The target is a PepSY domain-containing protein from Hyphomicrobiales.

Target sequence: MSRAFVSEGNSVPQVFASADSAESAANLQRAMDGKDYDYEVRPRQRGGYMVARLSKDGTFDSWVEE

Starting minibinder sequence: MSLDELRQDAVNIKNSFADFLKENGVDTTAAEKMLKEFEETVKYINSIDDIEELSKAVDAMEARVIERELTIRAVLKREAQ

Predicted structure:
Amino acid sequence: MSRAFVSEGNSVPQVFASADSAESAANLQRAMDGKDYDYEVRPRQRGGYMVARLSKDGTFDSWVEE
Amino acid sequence: MSLDELRQDAVNIKNSFADFLKENGVDTTAAEKMLKEFEETVKYINSIDDIEELSKAVDAMEARVIERELTIRAVLKREAQ
Repeated sequence: MSRAFVSEGNSVPQVFASADSAESAANLQRAMDGKDYDYEVRPRQRGGYMVARLSKDGTFDSWVEE
Repeated sequence: MSLDELRQDAVNIKNSFADFLKENGVDTTAAEKMLKEFEETVKYINSIDDIEELSKAVDAMEARVIERELTIRAVLKREAQ
């Protein structure tokens, strides 16, 4: 349980203060590898936004990190 | 934020996931199994007394919930085809 909910080394997904900044980050990622991945901005209930990297079939791949 | 507010955030995150499962038509038995992971996570979170550690655990929980939502969406989309 705890292993699944704690990032090693205390790293976490990058959290963006606004939807616009998260979308700008997603666009930068799409420019680099958008042929291979989709990117989706997701709001957090606790505030802020994160960007998910998805395989082209919609499968969750990873969070965009710093 | 206080410890109690962070613990309530974890409960709210779990409840949001339960709502997601209902909204997407996941049958009750499957939904209960999927929710069990996060019920155990809330119990673990309630045992954390350090505010920094608690905040990180709640953040990690929410990232995991959203990951699960995206995975379930992908599975349901495949099954609808």

All structures and outcomes here are computed, not measured experimentally.

## Design 1

The starting binder receives A30I/Y44E/N46Q/L70F. Of the original residues, only L70 on helix 3 steadily touches the target, at R42 and F60. With these replacements, the binder's hold is predicted to loosen. F70 additionally reaches target E40, A52 and L54, while binder I13 leaves target R46. The contacts do not clearly explain the decline, and the start remains the current lead.

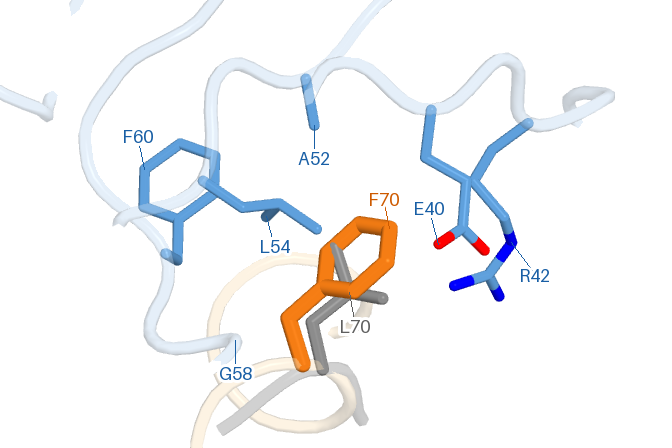
L70F near target R42, L54 and F60, with the old side chain gray, the new one orange and target residues blue. The close-ups each come from a single predicted structure, whose polar contacts are dashed; the text goes by what most predictions agree on, which may be fewer bonds.

## Design 2

Y44K/E67D changes Y44 on helix 2, which has no steady partner, and E67 on helix 3, which rests against target F60. Predicted binding worsens. K44 stays free and D67 still meets F60, so the contacts leave the loss unexplained.

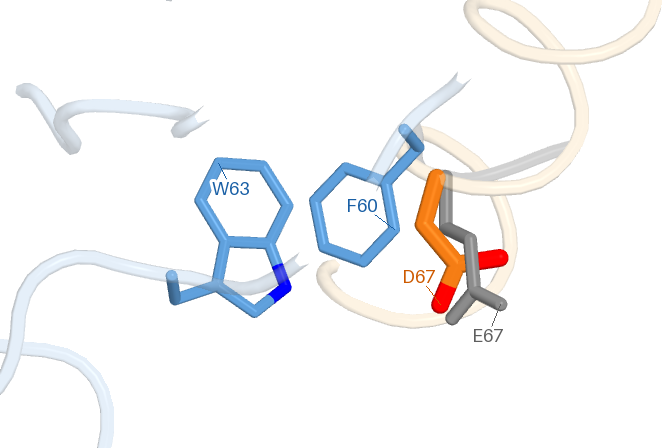
E67D beside target F60 and W63.

## Design 3

Y44W/A74R enlarges the unengaged Y44 and helix 3's A74, which lies against target G58. The model indicates impaired binding. W44 touches target M1, and R74 forms a salt bridge with target E40. However, binder R73 loses its own E40 bridge and L70 leaves target F60, suggesting that the new contacts displace useful ones.

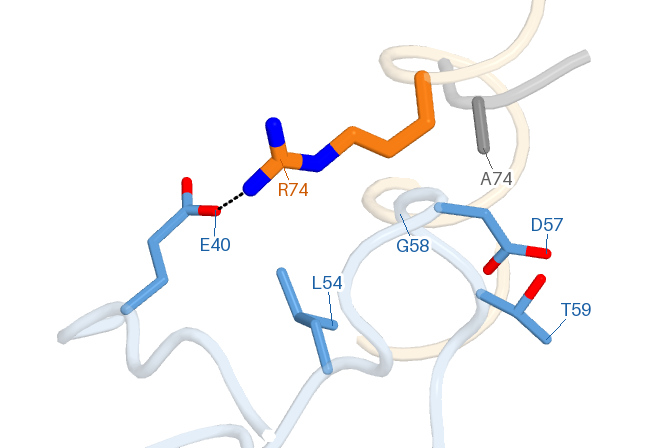
A74R near target E40 and G58.

## Design 4

E62A/E67Y replaces two helix 3 glutamates: E62 lies along target R44 and Q45 and hydrogen-bonds to the Q45 and R46 backbone, while E67 touches target F60. This binder is predicted to bind far more weakly than the current lead and cannot be placed reliably. Alanine cannot make those hydrogen bonds, a plausible cause, though the bulky tyrosine may contribute.

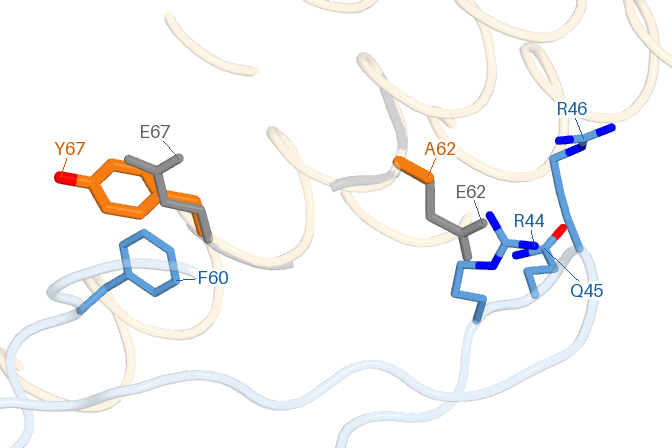
E62A/E67Y laid onto the earlier pose, with target R44, Q45, R46 and F60.

## Design 5

Y44E/S55A/A57V/L70F alters the unengaged Y44 and three helix 3 residues: S55 grazes target R46, A57 has no steady partner, and L70 touches target R42 and F60. Through these replacements, predicted affinity rises, and this design becomes the current lead.

F70 spreads across target E40, R42, A52, L54 and F60, a strand surface whose nonpolar parts plausibly suit an aromatic ring. E44 meets target M1, V57 meets target V6, and binder E67 gains a hydrogen bond to target W63. Design 1 also contains Y44E/L70F, so the accompanying replacements evidently matter.

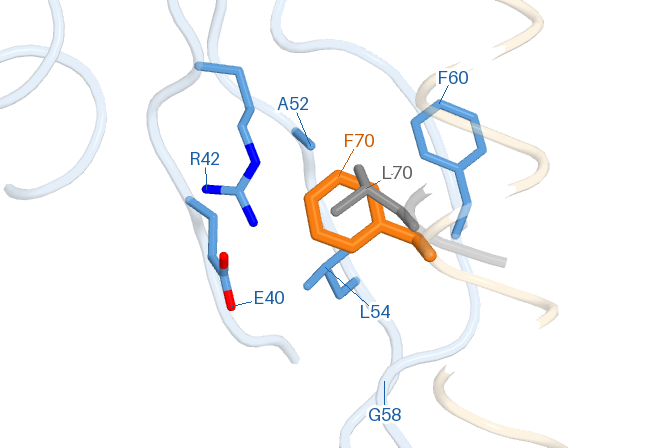
L70F among target E40, R42, A52, L54 and F60.

## Design 6

In F38W/R64S/E67N/T71Q, the original F38 and R64 touch target F5, E67 engages target F60 and W63, and T71 contacts target T59 and the F60 backbone. The computed verdict is strongly destabilizing for binding. W38 keeps its contact, but S64 only brushes F5, N67 loses W63 and Q71 disengages. The lost hydrogen bonds from positions 67 and 71 probably contribute.

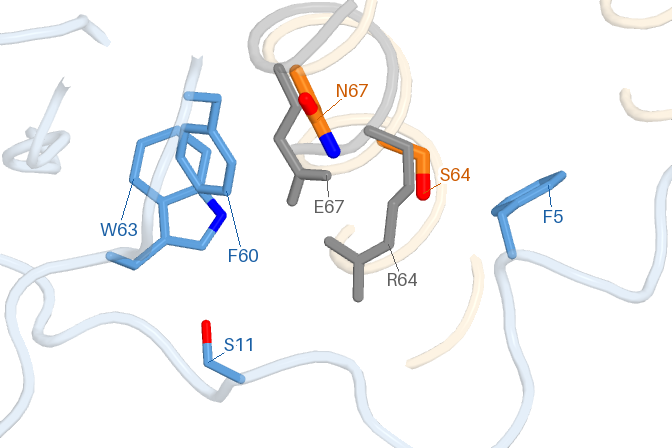
R64S/E67N with target F5, F60 and W63.

## Design 7

F70L/R78N removes the ring covering the target's strands and an arginine paired with target D57. With both present, the binder's hold is expected to loosen. L70 reaches only target R42 and F60, N78 has no steady partner, and binder E67 loses its hydrogen bond to target W63. Reduced packing, the missing salt bridge or both could be responsible.

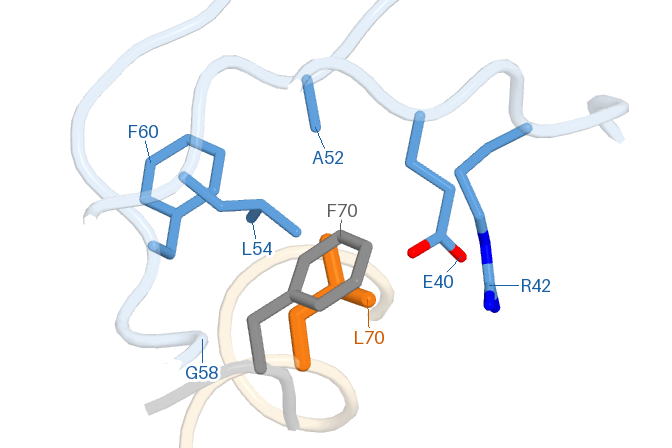
F70L near target R42, A52, L54 and F60.

## Design 8

A55V/I66E changes A55, at the fringe of target R46, and I66, which sits against target R42 and W63. Modelled binding worsens sharply. V55 makes no steady contact, and E66 trades the isoleucine's packing for a hydrogen bond to the target's Q45 backbone. A carboxylate probably substitutes poorly for nonpolar cover on the tryptophan.

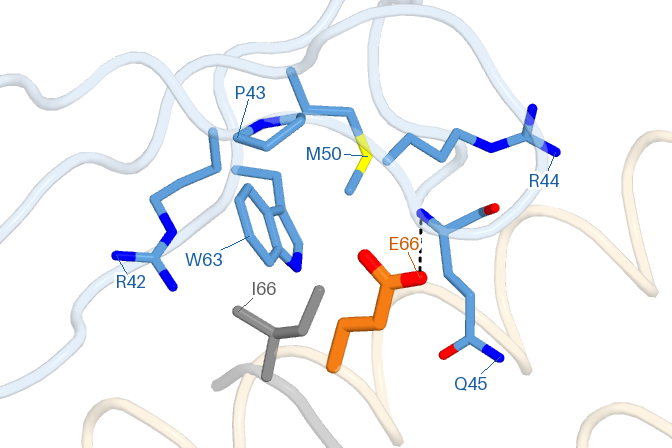
I66E with target R42, Q45 and W63.

## Design 9

L6Y/K56E/V57G/E67I replaces helix 1's L6, which touches target R46, K56 and V57 near target V6, and E67 at target F60 and W63. The model reports severely impaired binding, with no dependable placement. Isoleucine cannot keep the hydrogen bond to W63 and glycine may weaken helix 3, but neither effect is isolated.

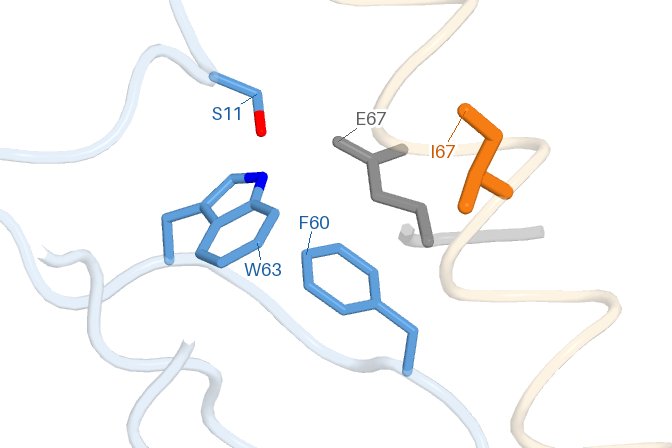
E67I laid onto the earlier pose, with target S11, F60 and W63.

## Design 10

A60F/R64F/E67H/F70P alters helix 3, where A60 and R64 touch target F5, E67 bonds to target W63, and F70 covers the strands. This binder is expected to bind far more weakly than the current lead, and its position is uncertain. Proline likely disturbs the helix besides removing the aromatic ring, although the other replacements may add to the loss.

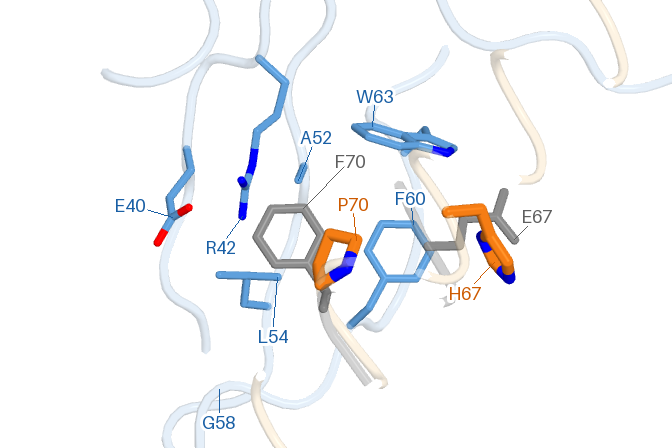
E67H/F70P with target R42, L54, F60 and W63.

## Design 11

E44D/I66V/F70E/A74L changes the residues facing, respectively, target M1, the R42 and W63 pair, the strand surface and G58. Through these replacements, predicted affinity falls steeply, and no reliable complex emerges. One likely problem is that E70 would bring negative charge to nonpolar target A52 and L54, near the acidic E40.

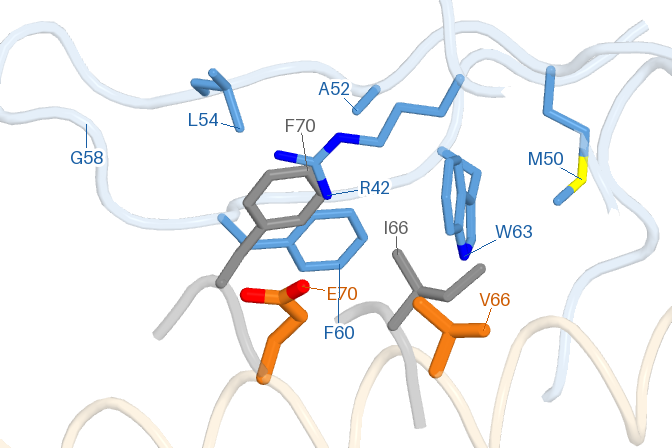
I66V/F70E with target R42, A52, L54 and W63.

## Design 12

F38E/I66V/E67D/F70L shrinks F38, which touches target F5, and three helix 3 residues that together cover target R42, F60, W63 and their neighbors. The predicted effect on binding is strongly destabilizing. The binder shifts: V66 keeps its partners, but E38 disengages, and D67 and L70 retain only target F60. Cumulative loss of packing is a reasonable explanation.

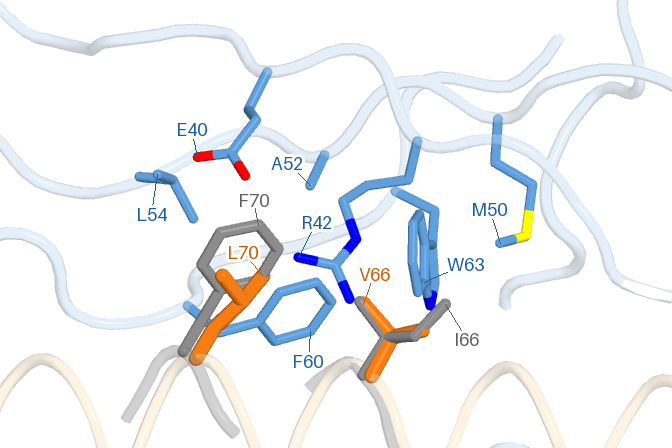
I66V/F70L with target R42, F60 and W63.

## Design 13

K56R/D59N replaces K56, which skims target V6, and helix 3's D59, which forms salt bridges with target R44 and R46. With this pair present, the modelled hold loosens greatly. R56 has no steady partner, N59 hydrogen-bonds to both target arginines, and binder T71 loses its bond to the target backbone. Neutral hydrogen bonds apparently do not make up for the charge, though D59N is not tested alone.

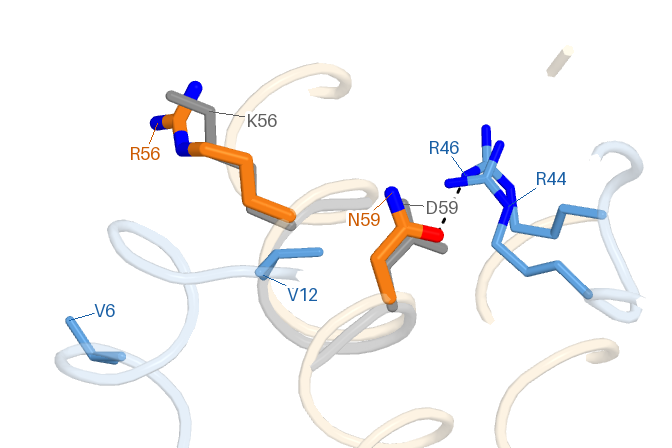
K56R/D59N with target V6, R44 and R46.

## Design 14

I13L/F70L changes helix 1's I13, in marginal contact with target Q45, and the strand-covering F70. Predicted binding roughly holds, and the current lead is kept. L13 settles against Q45, L70 touches target L54 and F60, and binder R73 regains its salt bridge to target E40. These gains may offset the smaller side chain, so phenylalanine does not appear indispensable.

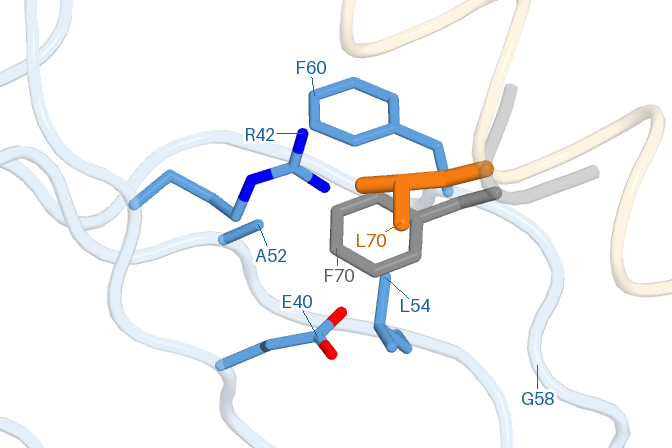
F70L near target E40, L54 and F60.

## Design 15

M1K/F70M replaces the binder's N-terminal methionine, which rests on target R46, and the ring on the target's strands. The model indicates heavily impaired binding. K1 puts positive charge near R46, M70 misses target F60, and binder E67 loses its hydrogen bond to target W63. Repulsion and lost aromatic packing may both contribute.

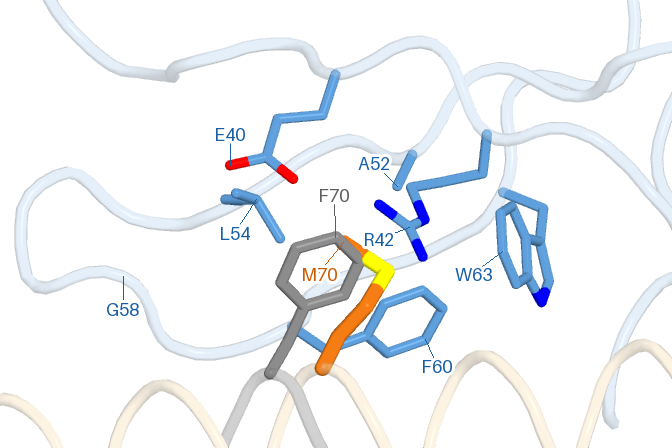
F70M among target R42, A52, L54 and F60.

## Design 16

In E62Q/T71N, the original E62 lies along target R44 and Q45 and bonds to the Q45 backbone, while T71 touches target T59 and bonds to the F60 backbone. This binder is predicted to bind more strongly than the current lead and takes its place.

Q62 adds a hydrogen bond to the target's P43 backbone, plausibly because its amide can donate to a carbonyl as a carboxylate cannot. N71 keeps the F60 bond, and binder I13 and A74 gain contact with target Q45 and T59, respectively. Neither replacement can be credited alone.

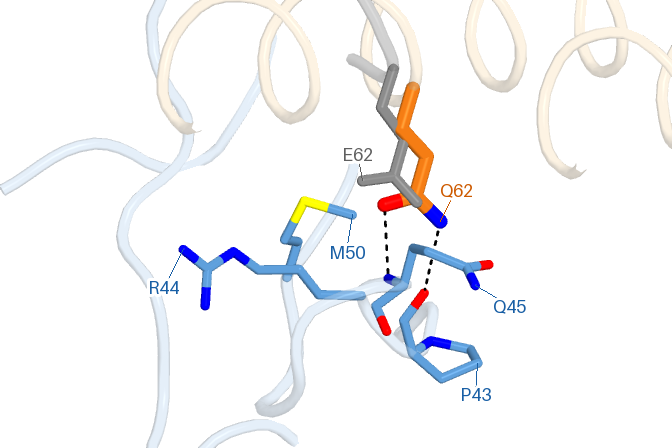
E62Q beside target P43, R44 and Q45.

## Design 17

D9Q/K56M/D59Q/A63V alters D9, hydrogen-bonded to target Q45, the now unengaged K56, D59, paired with target R44 and R46, and A63, against target W63. Through these replacements, computed affinity drops sharply, leaving no trustworthy placement. As in design 13, losing the charge at position 59 is a likely factor, and valine may crowd W63.

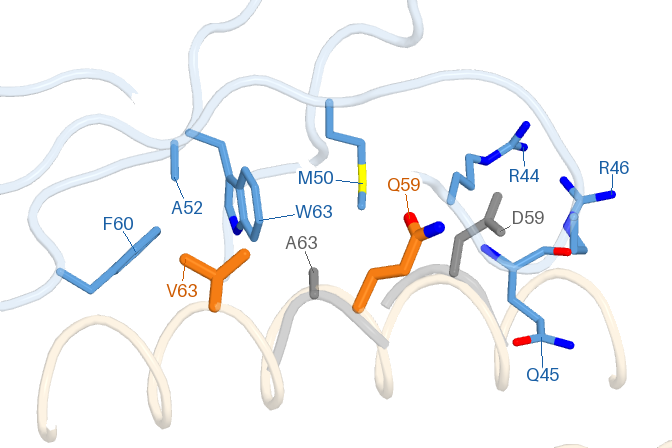
D59Q/A63V laid onto the earlier pose, with target R44, R46 and W63.

## Design 18

M1E/K77R replaces binder M1, now only grazing target R46, and K77, which has no steady partner. The computed verdict is about neutral for binding, and neither replacement is kept. E1 forms a salt bridge with R46, while R77 stays free. An ion pair on a presumably mobile terminus may add little.

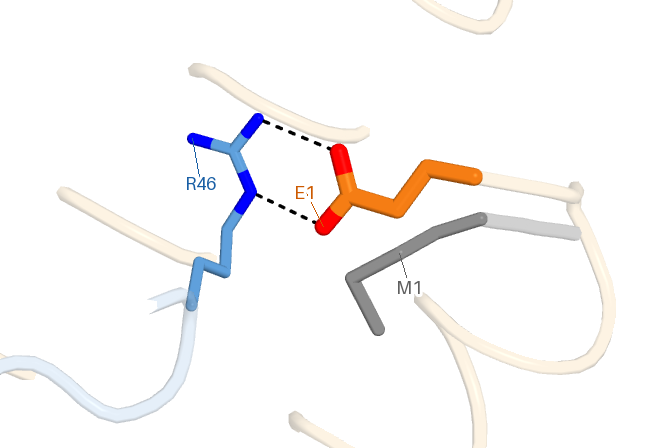
M1E beside target R46.

## What the target favors

Design 16 is the best overall. It carries Y44E/S55A/A57V/E62Q/L70F/T71N and is predicted, with a confidently modelled interface, to bind far better than the start.

Final sequence: MSLDELRQDAVNIKNSFADFLKENGVDTTAAEKMLKEFEETVKEINSIDDIEELAKVVDAMQARVIEREFNIRAVLKREAQ

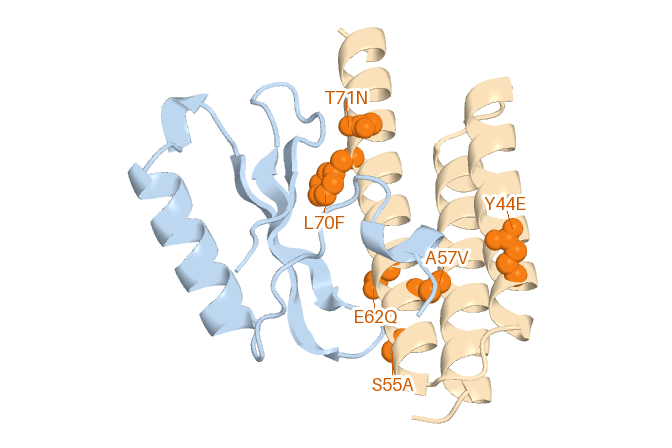
The final complex, with the target pale blue, the binder pale orange and side chains that differ from the start as orange spheres.

The predictions favor an interface carried by binder helix 3, although every preference is inferred from combined replacements. Facing the target's P43 to R46 segment, they favor aspartate at 59 to pair with both arginines and glutamine at 62 to hydrogen-bond to the backbone. Binder L6, D9 and I13 support this region from helix 1.

Around target W63 and F60, they favor a small residue at 63, a hydrophobic one such as isoleucine at 66, and glutamate at 67, long enough to bond to W63. Phenylalanine at 70 covers the strand surface most broadly, though leucine is tolerated alongside I13L. Asparagine at 71 bonds to the target's F60 backbone, and alanine at 74 fits against target G58 and T59.

The predictions disfavor designs that neutralize binder position 59, put alanine at 62, replace E67, enlarge A74, introduce acids at 66 or 70, place proline or glycine in helix 3, or bring positive charge near target R46.